The target is cystatin from Merluccius polli.

Target sequence: MIWKTCFLVAALAAGTGLAVMTGGYINATITDPEVQDAMKFALVKHNEGTNDMFLRQVARVIKAEQQLVSGMNYRFTVDLGKTACRKGGVKTECPIHEDPQLAQTYRCTFVVYRHWRGTTSLTSTQCVI

Starting binder sequence: SKEIDRLVELAIRVAREAGDVEGFKVIMRFYQHVKRTGSEEARELLEKWGRVAAGLPKDPEERLAAFREKLPEMVRELEEQMAKEAQ

Folding the sequences together gives this model.
């Protein structure tokens, strides 16, 4: 048993017993490549859909959850902060402003649906600005 | 193919019953790997497991139990193939 899974094992045991795998959301492992890909997909779609000239980045992951369907639903509760990077710009780093007045951080909940055949869509966006 | 669809349906049902989606996520990842790379070897491995699933008992409960026992071996083989092809 490795150290980084000890508390996850306890949580998974409780979560699997509580989340009845047919209808509930359970915790997702944030470092899982598929979870990361889904979160990045939601972020890209959110940035495309806003009128802001600057990109936002994930400041914090409050919660990441997954739900078995004909694939996976991933539900993310995240704080998004503004960067100095313009949409369409070419930059290798795009940090969130350190000044809260510039970052103008707000919380969003996203749901990303990924069918097992590979199609992906952002099916829900709820932000508290 | 219909055999791959049935394989995925069994994997979904096992994940639901066991409360553990990680094996199913490996199958999803492998399917996408086959589509992305066009690897014939990977496609054949996936089809092999589709045939294994097709040969399981016809009784629904026996089929589910038999597949659940085979799932770890399948996951290991799929992960090994993806790792081999990532080099």
């Amino acid at each position: 048993m490795i150290w980084k899974t000890c508390f996850l094992v306890a949580a998974l045991a409780a979560g699997t017993g509580l989340a009845v795998m047919t209808g509930g959301y359970i915790n997702a492992t944030i470092t899982d490549p598929e979870v990361q890909d889904a979160m990045k997909f939601a972020l890209v779609k959110h940035n495309e859909g806003t009128n802001d000239m600057f990109l936002r980045q994930v400041a914090r992951v409050i919660k990441a959850e997954q739900q078995l369907v004909s694939g996976m639903n991933y539900r993310f509760t995240v704080d998004l902060g503004k960067t100095a990077c313009r949409k369409g710009g070419v930059k290798t780093e795009c940090p969130i402003h350190e000044d809260p007045q510039l970052a103008q951080t707000y919380r969003c909940t996203f749901v990303v649906y990924r069918h097992w055949r590979g199609t992906t869509s952002l099916t829900s966006t709820q932000c508290v600005i | 193919s219909k055999e791959i669809d049935r394989l995925v349906e069994l994997a979904i049902r096992v994940a639901r019953e066991a409360g553990d989606v990680e094996g199913f996520k490996v199958i999803m990842r492998f399917y996408q790997h086959v589509k992305r790379t066009g690897s014939e070897e990977a496609r054949e491995l996936l089809e092999k497991w589709g045939r294994v699933a097709a040969g399981l008992p016809k009784d629904p409960e026996e089929r589910l139990a038999a597949f659940r026992e085979k799932l770890p071996e399948m996951v290991r083989e799929l992960e090994e193939q993806m790792a081999k092809e990532a080099q």

All structures and changes in binding described here were predicted by computer; none was measured in a laboratory.

## Step 1: K25E

K25, on the binder's second helix, formed a salt bridge with target D32 and a hydrogen bond with target Q66. With glutamate in its place, predicted affinity fell, and the starting design was kept. The variant could not be placed reliably on the target. The likely cause was charge reversal, which would turn an attraction to D32 into a repulsion.

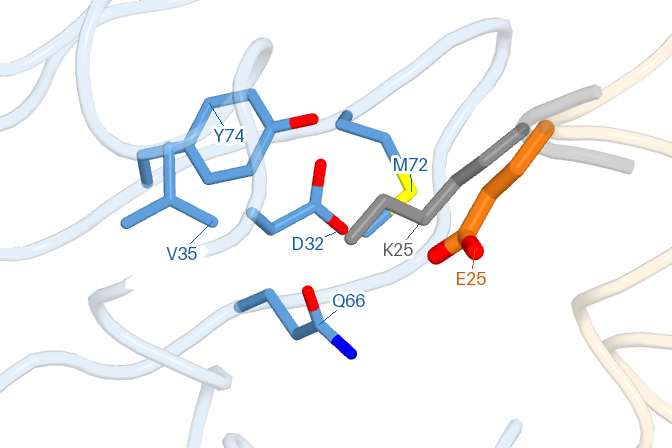
K25E laid onto the earlier design's pose near target D32, Q66 and M72, with the old side chain in gray, the new one in orange and target residues in blue. In every panel, a dashed line is a polar contact in that particular model; a bond that most other predictions lack is treated as absent in the text.

## Step 2: I12V

On the binder's first helix, I12 grazed target L68, V69 and S70. The valine variant was a poorer predicted binder and was set aside. Its position on the target was uncertain. Valine keeps isoleucine's branching but is a carbon shorter, so it may have lacked the reach to maintain an already marginal contact.

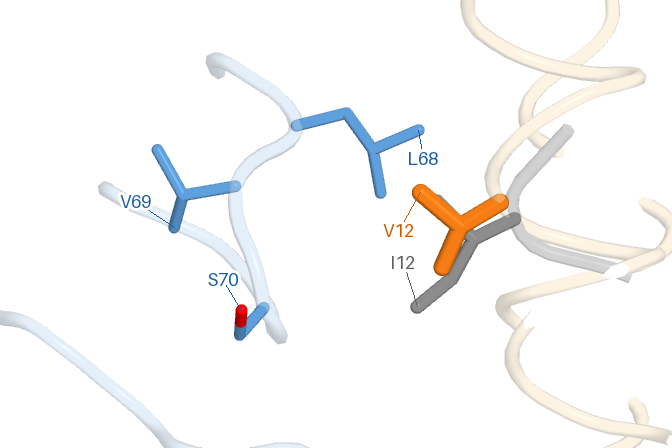
I12V beside target L68, V69 and S70.

## Step 3: M28F

M28, on the binder's second helix, lay against target M72 and W116. Computed binding went down when it became phenylalanine, and no dependable binding arrangement emerged. Both residues are hydrophobic, but methionine's flexible chain can bend between neighbors, whereas a rigid ring may have fitted this space poorly.

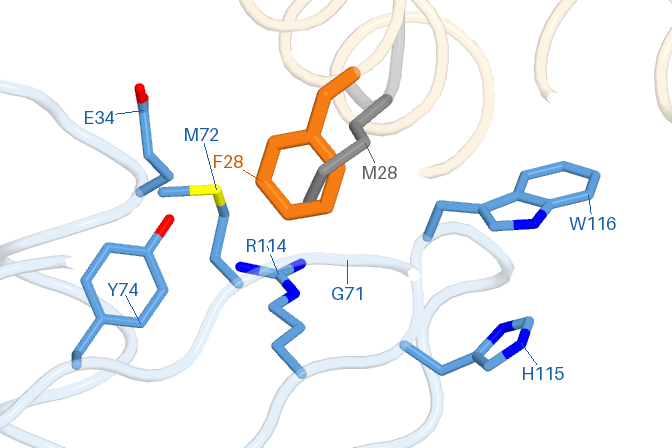
M28F with target residues including G71, M72, R114 and W116.

## Step 4: R16L

Binder R16, on the first helix, made only glancing contact with target M21 and L68. A swap to leucine was expected to reduce affinity, so the starting design remained the best design so far. The variant's contacts could not be established. Leucine might seem suited to such hydrophobic neighbors, and the old contacts did little to explain the result; arginine's length or charge may have mattered.

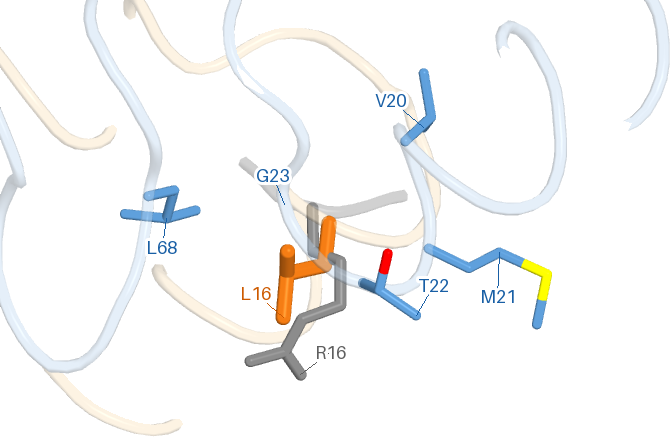
R16L near target V20, M21 and L68.

## Step 5: F24R

The ring of F24, on the binder's second helix, nestled among target L68, G71, M72 and W116. Predicted affinity fell sharply with arginine there, and the swap was discarded. No trustworthy complex was obtained. Burying a charge in this nonpolar patch would probably cost favorable interactions with water, on top of losing the ring's fit.

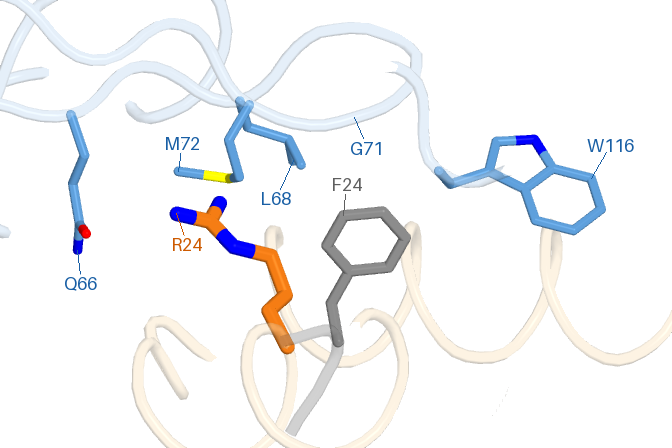
F24R laid onto the earlier design's pose, among target L68, G71, M72 and W116.

## Step 6: V34A

V34, on the binder's second helix, had no persistent contact with the target. The alanine variant was a better predicted binder and became the best design so far, so later steps carried A34.

Alanine made no lasting contact either, but other residues shifted. Binder K25 now leaned against target M72, while binder Q32 gained a hydrogen bond to target R114 and lost one to the backbone of R117. The effect was presumably indirect: alanine is small and favors helices, and it may have let this helix settle differently.

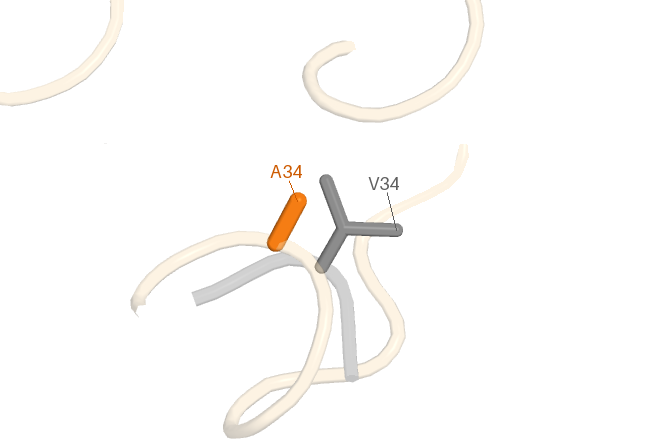
V34A, with no target residue close enough to be drawn.

## Step 7: M28T

Binder M28, still resting against target M72 and W116, was next changed to threonine. Computed binding dropped steeply relative to the V34A design, and the variant found no clear seat on the target. Threonine is short, polar and less suited to a helix. Together with the phenylalanine result, this suggested a need for a long, pliable, nonpolar side chain.

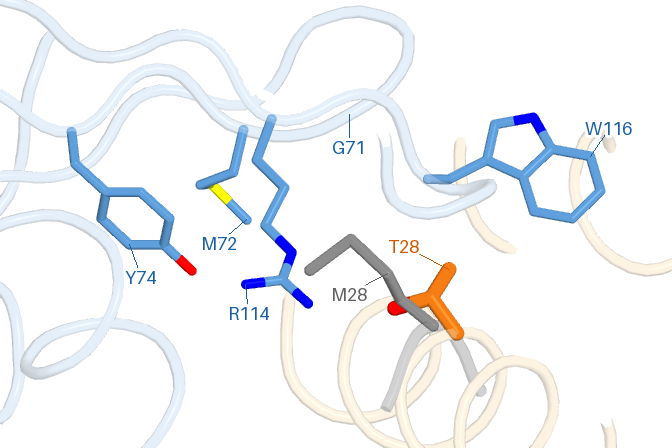
M28T near target G71, M72 and W116.

## Step 8: D5N

On the first helix, binder D5 touched target W116 and formed a salt bridge with target R117. Asparagine was expected to reduce affinity greatly and was not kept. The modelled complex was too uncertain to show new contacts. Because asparagine is almost the same size as aspartate but neutral, the lost attraction to R117 was the likeliest explanation.

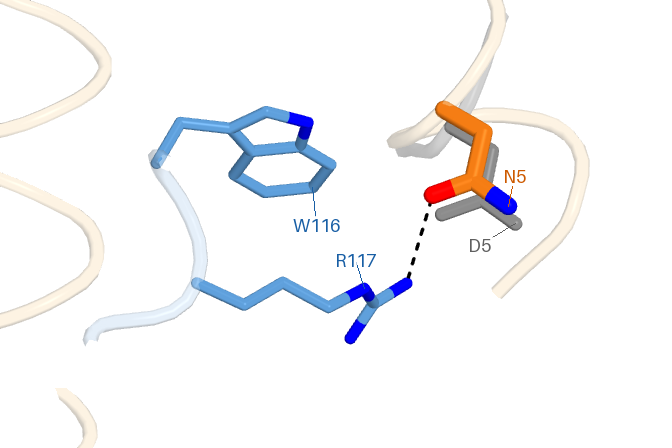
D5N beside target W116 and R117.

## Step 9: R16L

Leucine was tried again at binder position 16, this time alongside A34. In the best design so far, R16 brushed target V20, M21 and L68. The variant was a much poorer predicted binder than that design, and its placement was again unresolved. Whatever V34A had adjusted, it had apparently not made leucine a workable substitute for arginine.

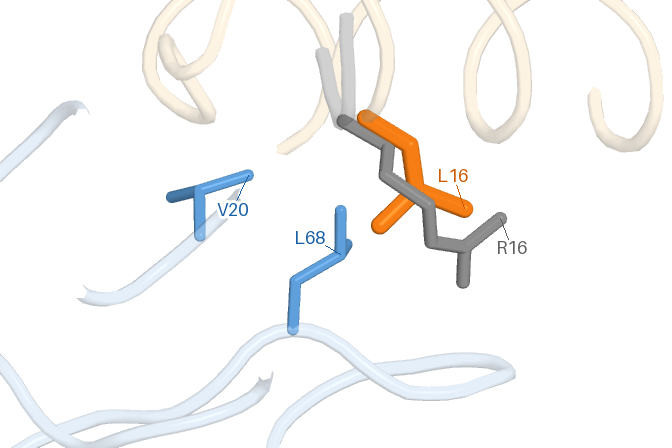
R16L laid onto the earlier design's pose, near target V20 and L68.

## Step 10: I4L

I4, near the start of the binder's first helix, had no consistent partner on the target. Predicted affinity fell when it was swapped for leucine, and isoleucine stayed. The new side chain did reach target W116, so the contacts did not account for the decline. An added hydrophobic contact was not enough to improve the design as a whole.

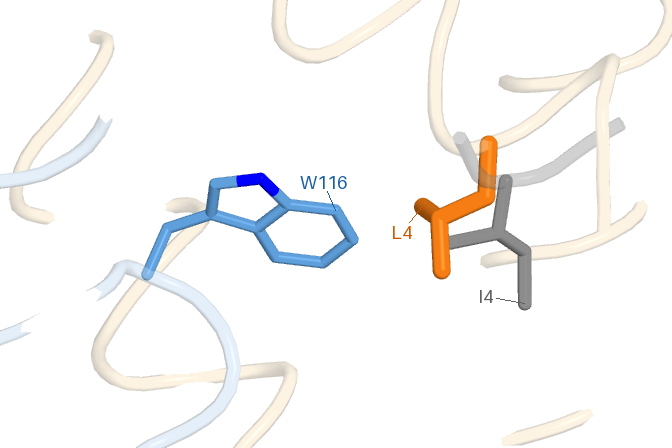
I4L next to target W116.

## Step 11: V21D

Binder V21, early in the second helix, sat against target L68. With aspartate there, computed binding went down markedly, leaving the best design so far unchanged. The prediction did not settle on a convincing complex. A carboxylate needs water or polar partners, and the side chain of L68 would likely have shielded it from water while offering nothing in return.

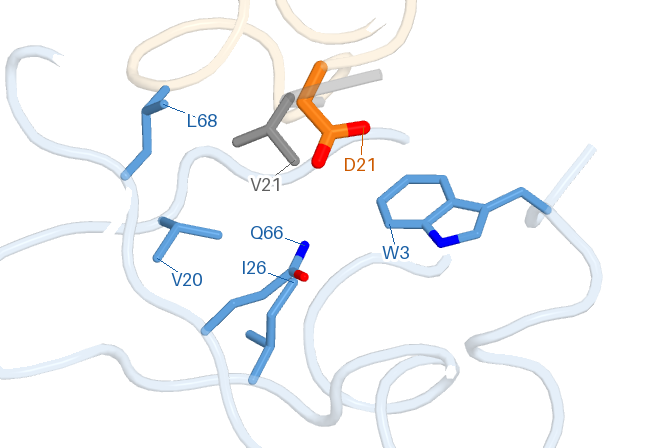
V21D near target V20, I26, Q66 and L68.

## Step 12: R16W

Binder R16, with its light contacts to target V20, M21 and L68, was now swapped for tryptophan. A large loss of predicted affinity followed, and no reliable placement was found. If leucine had merely been too small, a bigger hydrophobic group might have helped. This result pointed instead toward arginine's flexibility or charge.

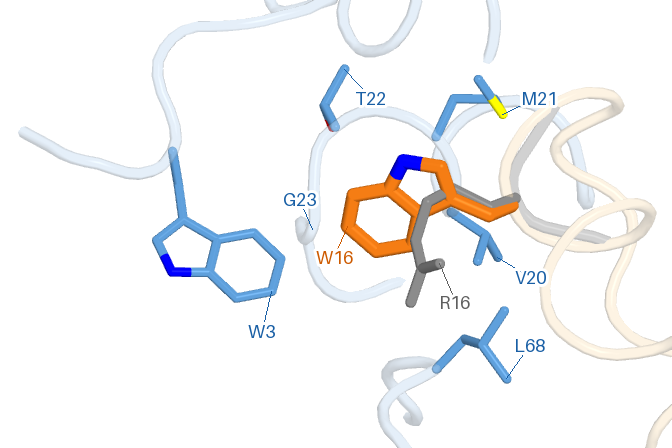
R16W with target residues including V20, M21 and L68.

## Step 13: R16I

Isoleucine was then placed at the same binder position, where arginine skimmed target V20, M21 and L68. This variant was a far poorer predicted binder, with an ill-defined interface, and R16 was retained. Hydrophobic residues of differing shapes had all fared badly here. Perhaps the site suited a chain that could touch the target with its stem while keeping a charged tip in water.

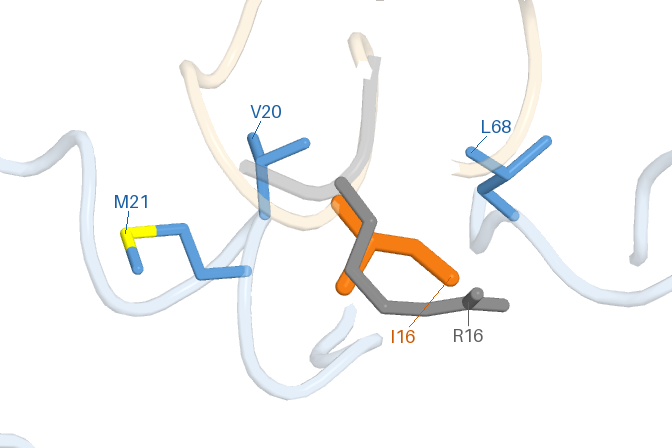
R16I near target V20, M21 and L68.

## Step 14: F24Y

Binder F24, in contact with target L68, G71, M72 and W116, was changed to tyrosine, which adds only a hydroxyl to the ring. Predicted affinity fell a long way, and the swap was dropped. How the variant would sit was unclear. The patch may have offered the hydroxyl neither room nor a hydrogen-bonding partner.

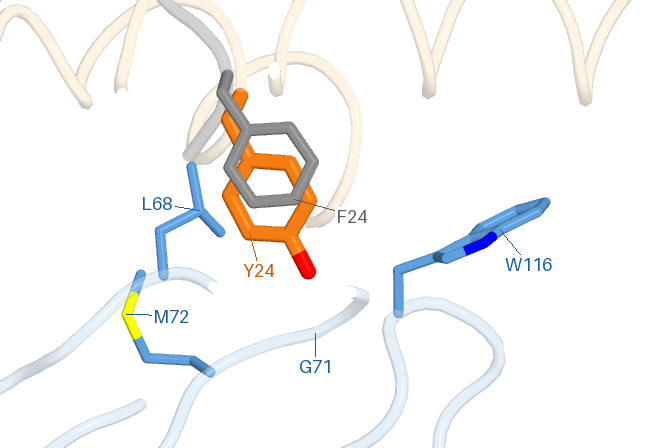
F24Y among target L68, G71, M72 and W116.

## Step 15: F24W

Tryptophan was the next replacement for binder F24, whose ring met target L68, G71, M72 and W116. It was expected to reduce affinity severely and yielded no credible binding geometry. Arginine, tyrosine and tryptophan all extend farther than phenylalanine and all carry a polar group, which suggested a snug, nonpolar site where being aromatic was not sufficient.

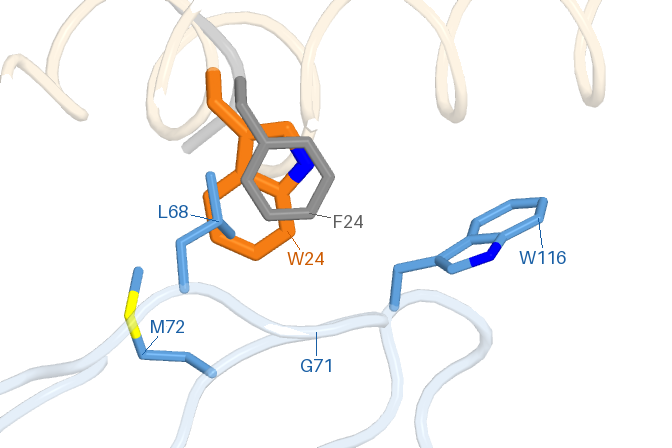
F24W among target L68, G71, M72 and W116.

## Step 16: R29F

R29, on the binder's second helix, lay along target E34 and formed a salt bridge with it. Computed binding went down heavily with phenylalanine, so arginine stayed. The variant's contacts were left undetermined. A neutral ring cannot replace the charge pairing, and it probably made a poor neighbor for this acidic part of the target.

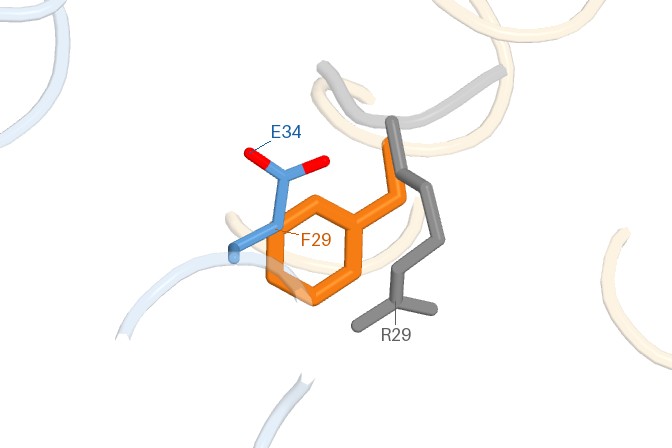
R29F beside target E34.

## Step 17: V21H

Binder V21, which rested on target L68, was swapped for histidine. The result was a much poorer predicted binder that could not be positioned with any certainty, and the V34A design remained the best design so far. Histidine is bulkier than valine and, like aspartate, polar. Both results were consistent with L68 preferring a nonpolar partner here.

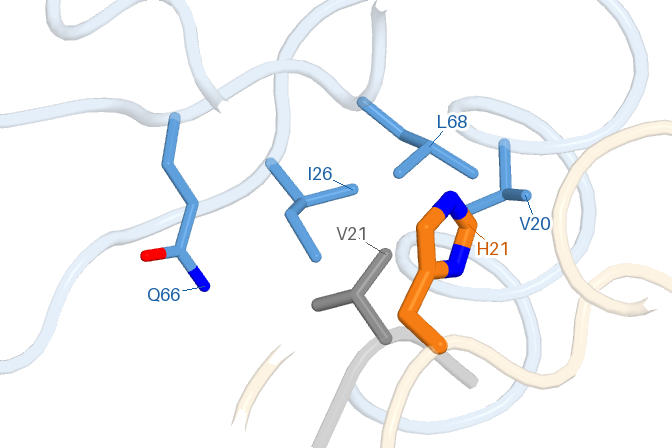
V21H laid onto the earlier design's pose, near target V20, I26, Q66 and L68.

## Step 18: I12L

In the best design so far, binder I12 pressed against target L68 and S70. Swapping it for its isomer leucine made predicted affinity rise sharply, and the swap was kept.

L12 contacted target W116 instead, and the surrounding interface rearranged. Binder E9 also met W116, binder R16 settled against target L68, and binder V21 reached target I26. Meanwhile, binder F24 lost contact with W116, and binder Q32 lost its hydrogen bond to target R114 and its contact with G118.

Isoleucine and valine branch right beside the backbone, whereas leucine branches one carbon farther out and favors helices more. That shape may have let the first helix lie better across the target, which would also fit the poorer result with valine.

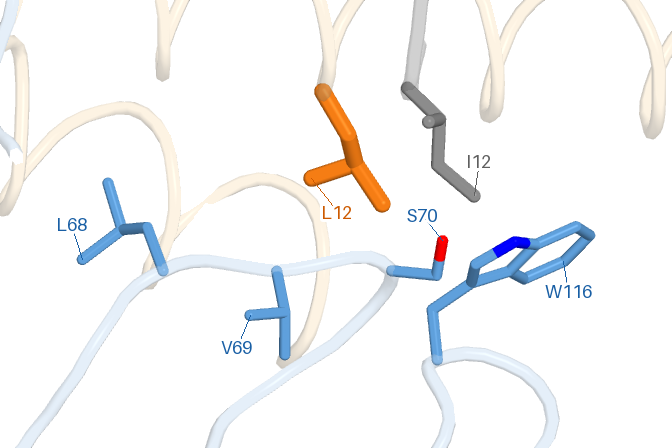
I12L with target L68, V69, S70 and W116.

## What the target wants

The best design overall carried V34A and I12L. It was a far better predicted binder than the starting design, and its interface was modelled with confidence.

Final binder sequence: SKEIDRLVELALRVAREAGDVEGFKVIMRFYQHAKRTGSEEARELLEKWGRVAAGLPKDPEERLAAFREKLPEMVRELEEQMAKEAQ

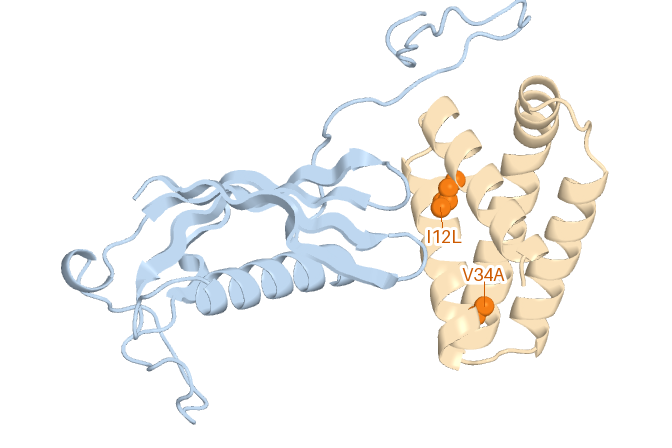
The whole final complex, with the target in pale blue, the binder in pale orange and the side chains that differ from the start as orange spheres.

The predictions favor a closely fitted hydrophobic center around target L68, G71, M72 and W116. On the binder, that means leucine at position 12 against W116, a small nonpolar residue at 21 against I26 and L68, phenylalanine at 24 against L68, G71 and M72, and flexible methionine at 28 against G71 and W116. Binder V8, E9 and Y31 also contacted W116, and binder Q32 hydrogen-bonded to the backbone of W116 and R117, though these positions were never varied.

Around that center, the predictions favor complementary charges: acidic binder D5 facing target R117, basic K25 facing target D32, and basic R29 facing target D32 and E34. They also favor keeping binder R16 beside target L68, and alanine over valine at binder position 34, despite its lack of steady contact with the target.

The changes to avoid, by these predictions, are removing or reversing those charges, putting polar or bulkier residues at binder positions 21 and 24, replacing M28 with a ring or a short polar group, and making position 16 hydrophobic. Even mild swaps depended on their setting: valine at position 12 and leucine at position 4 both lowered predicted affinity, while leucine at position 12 raised it greatly.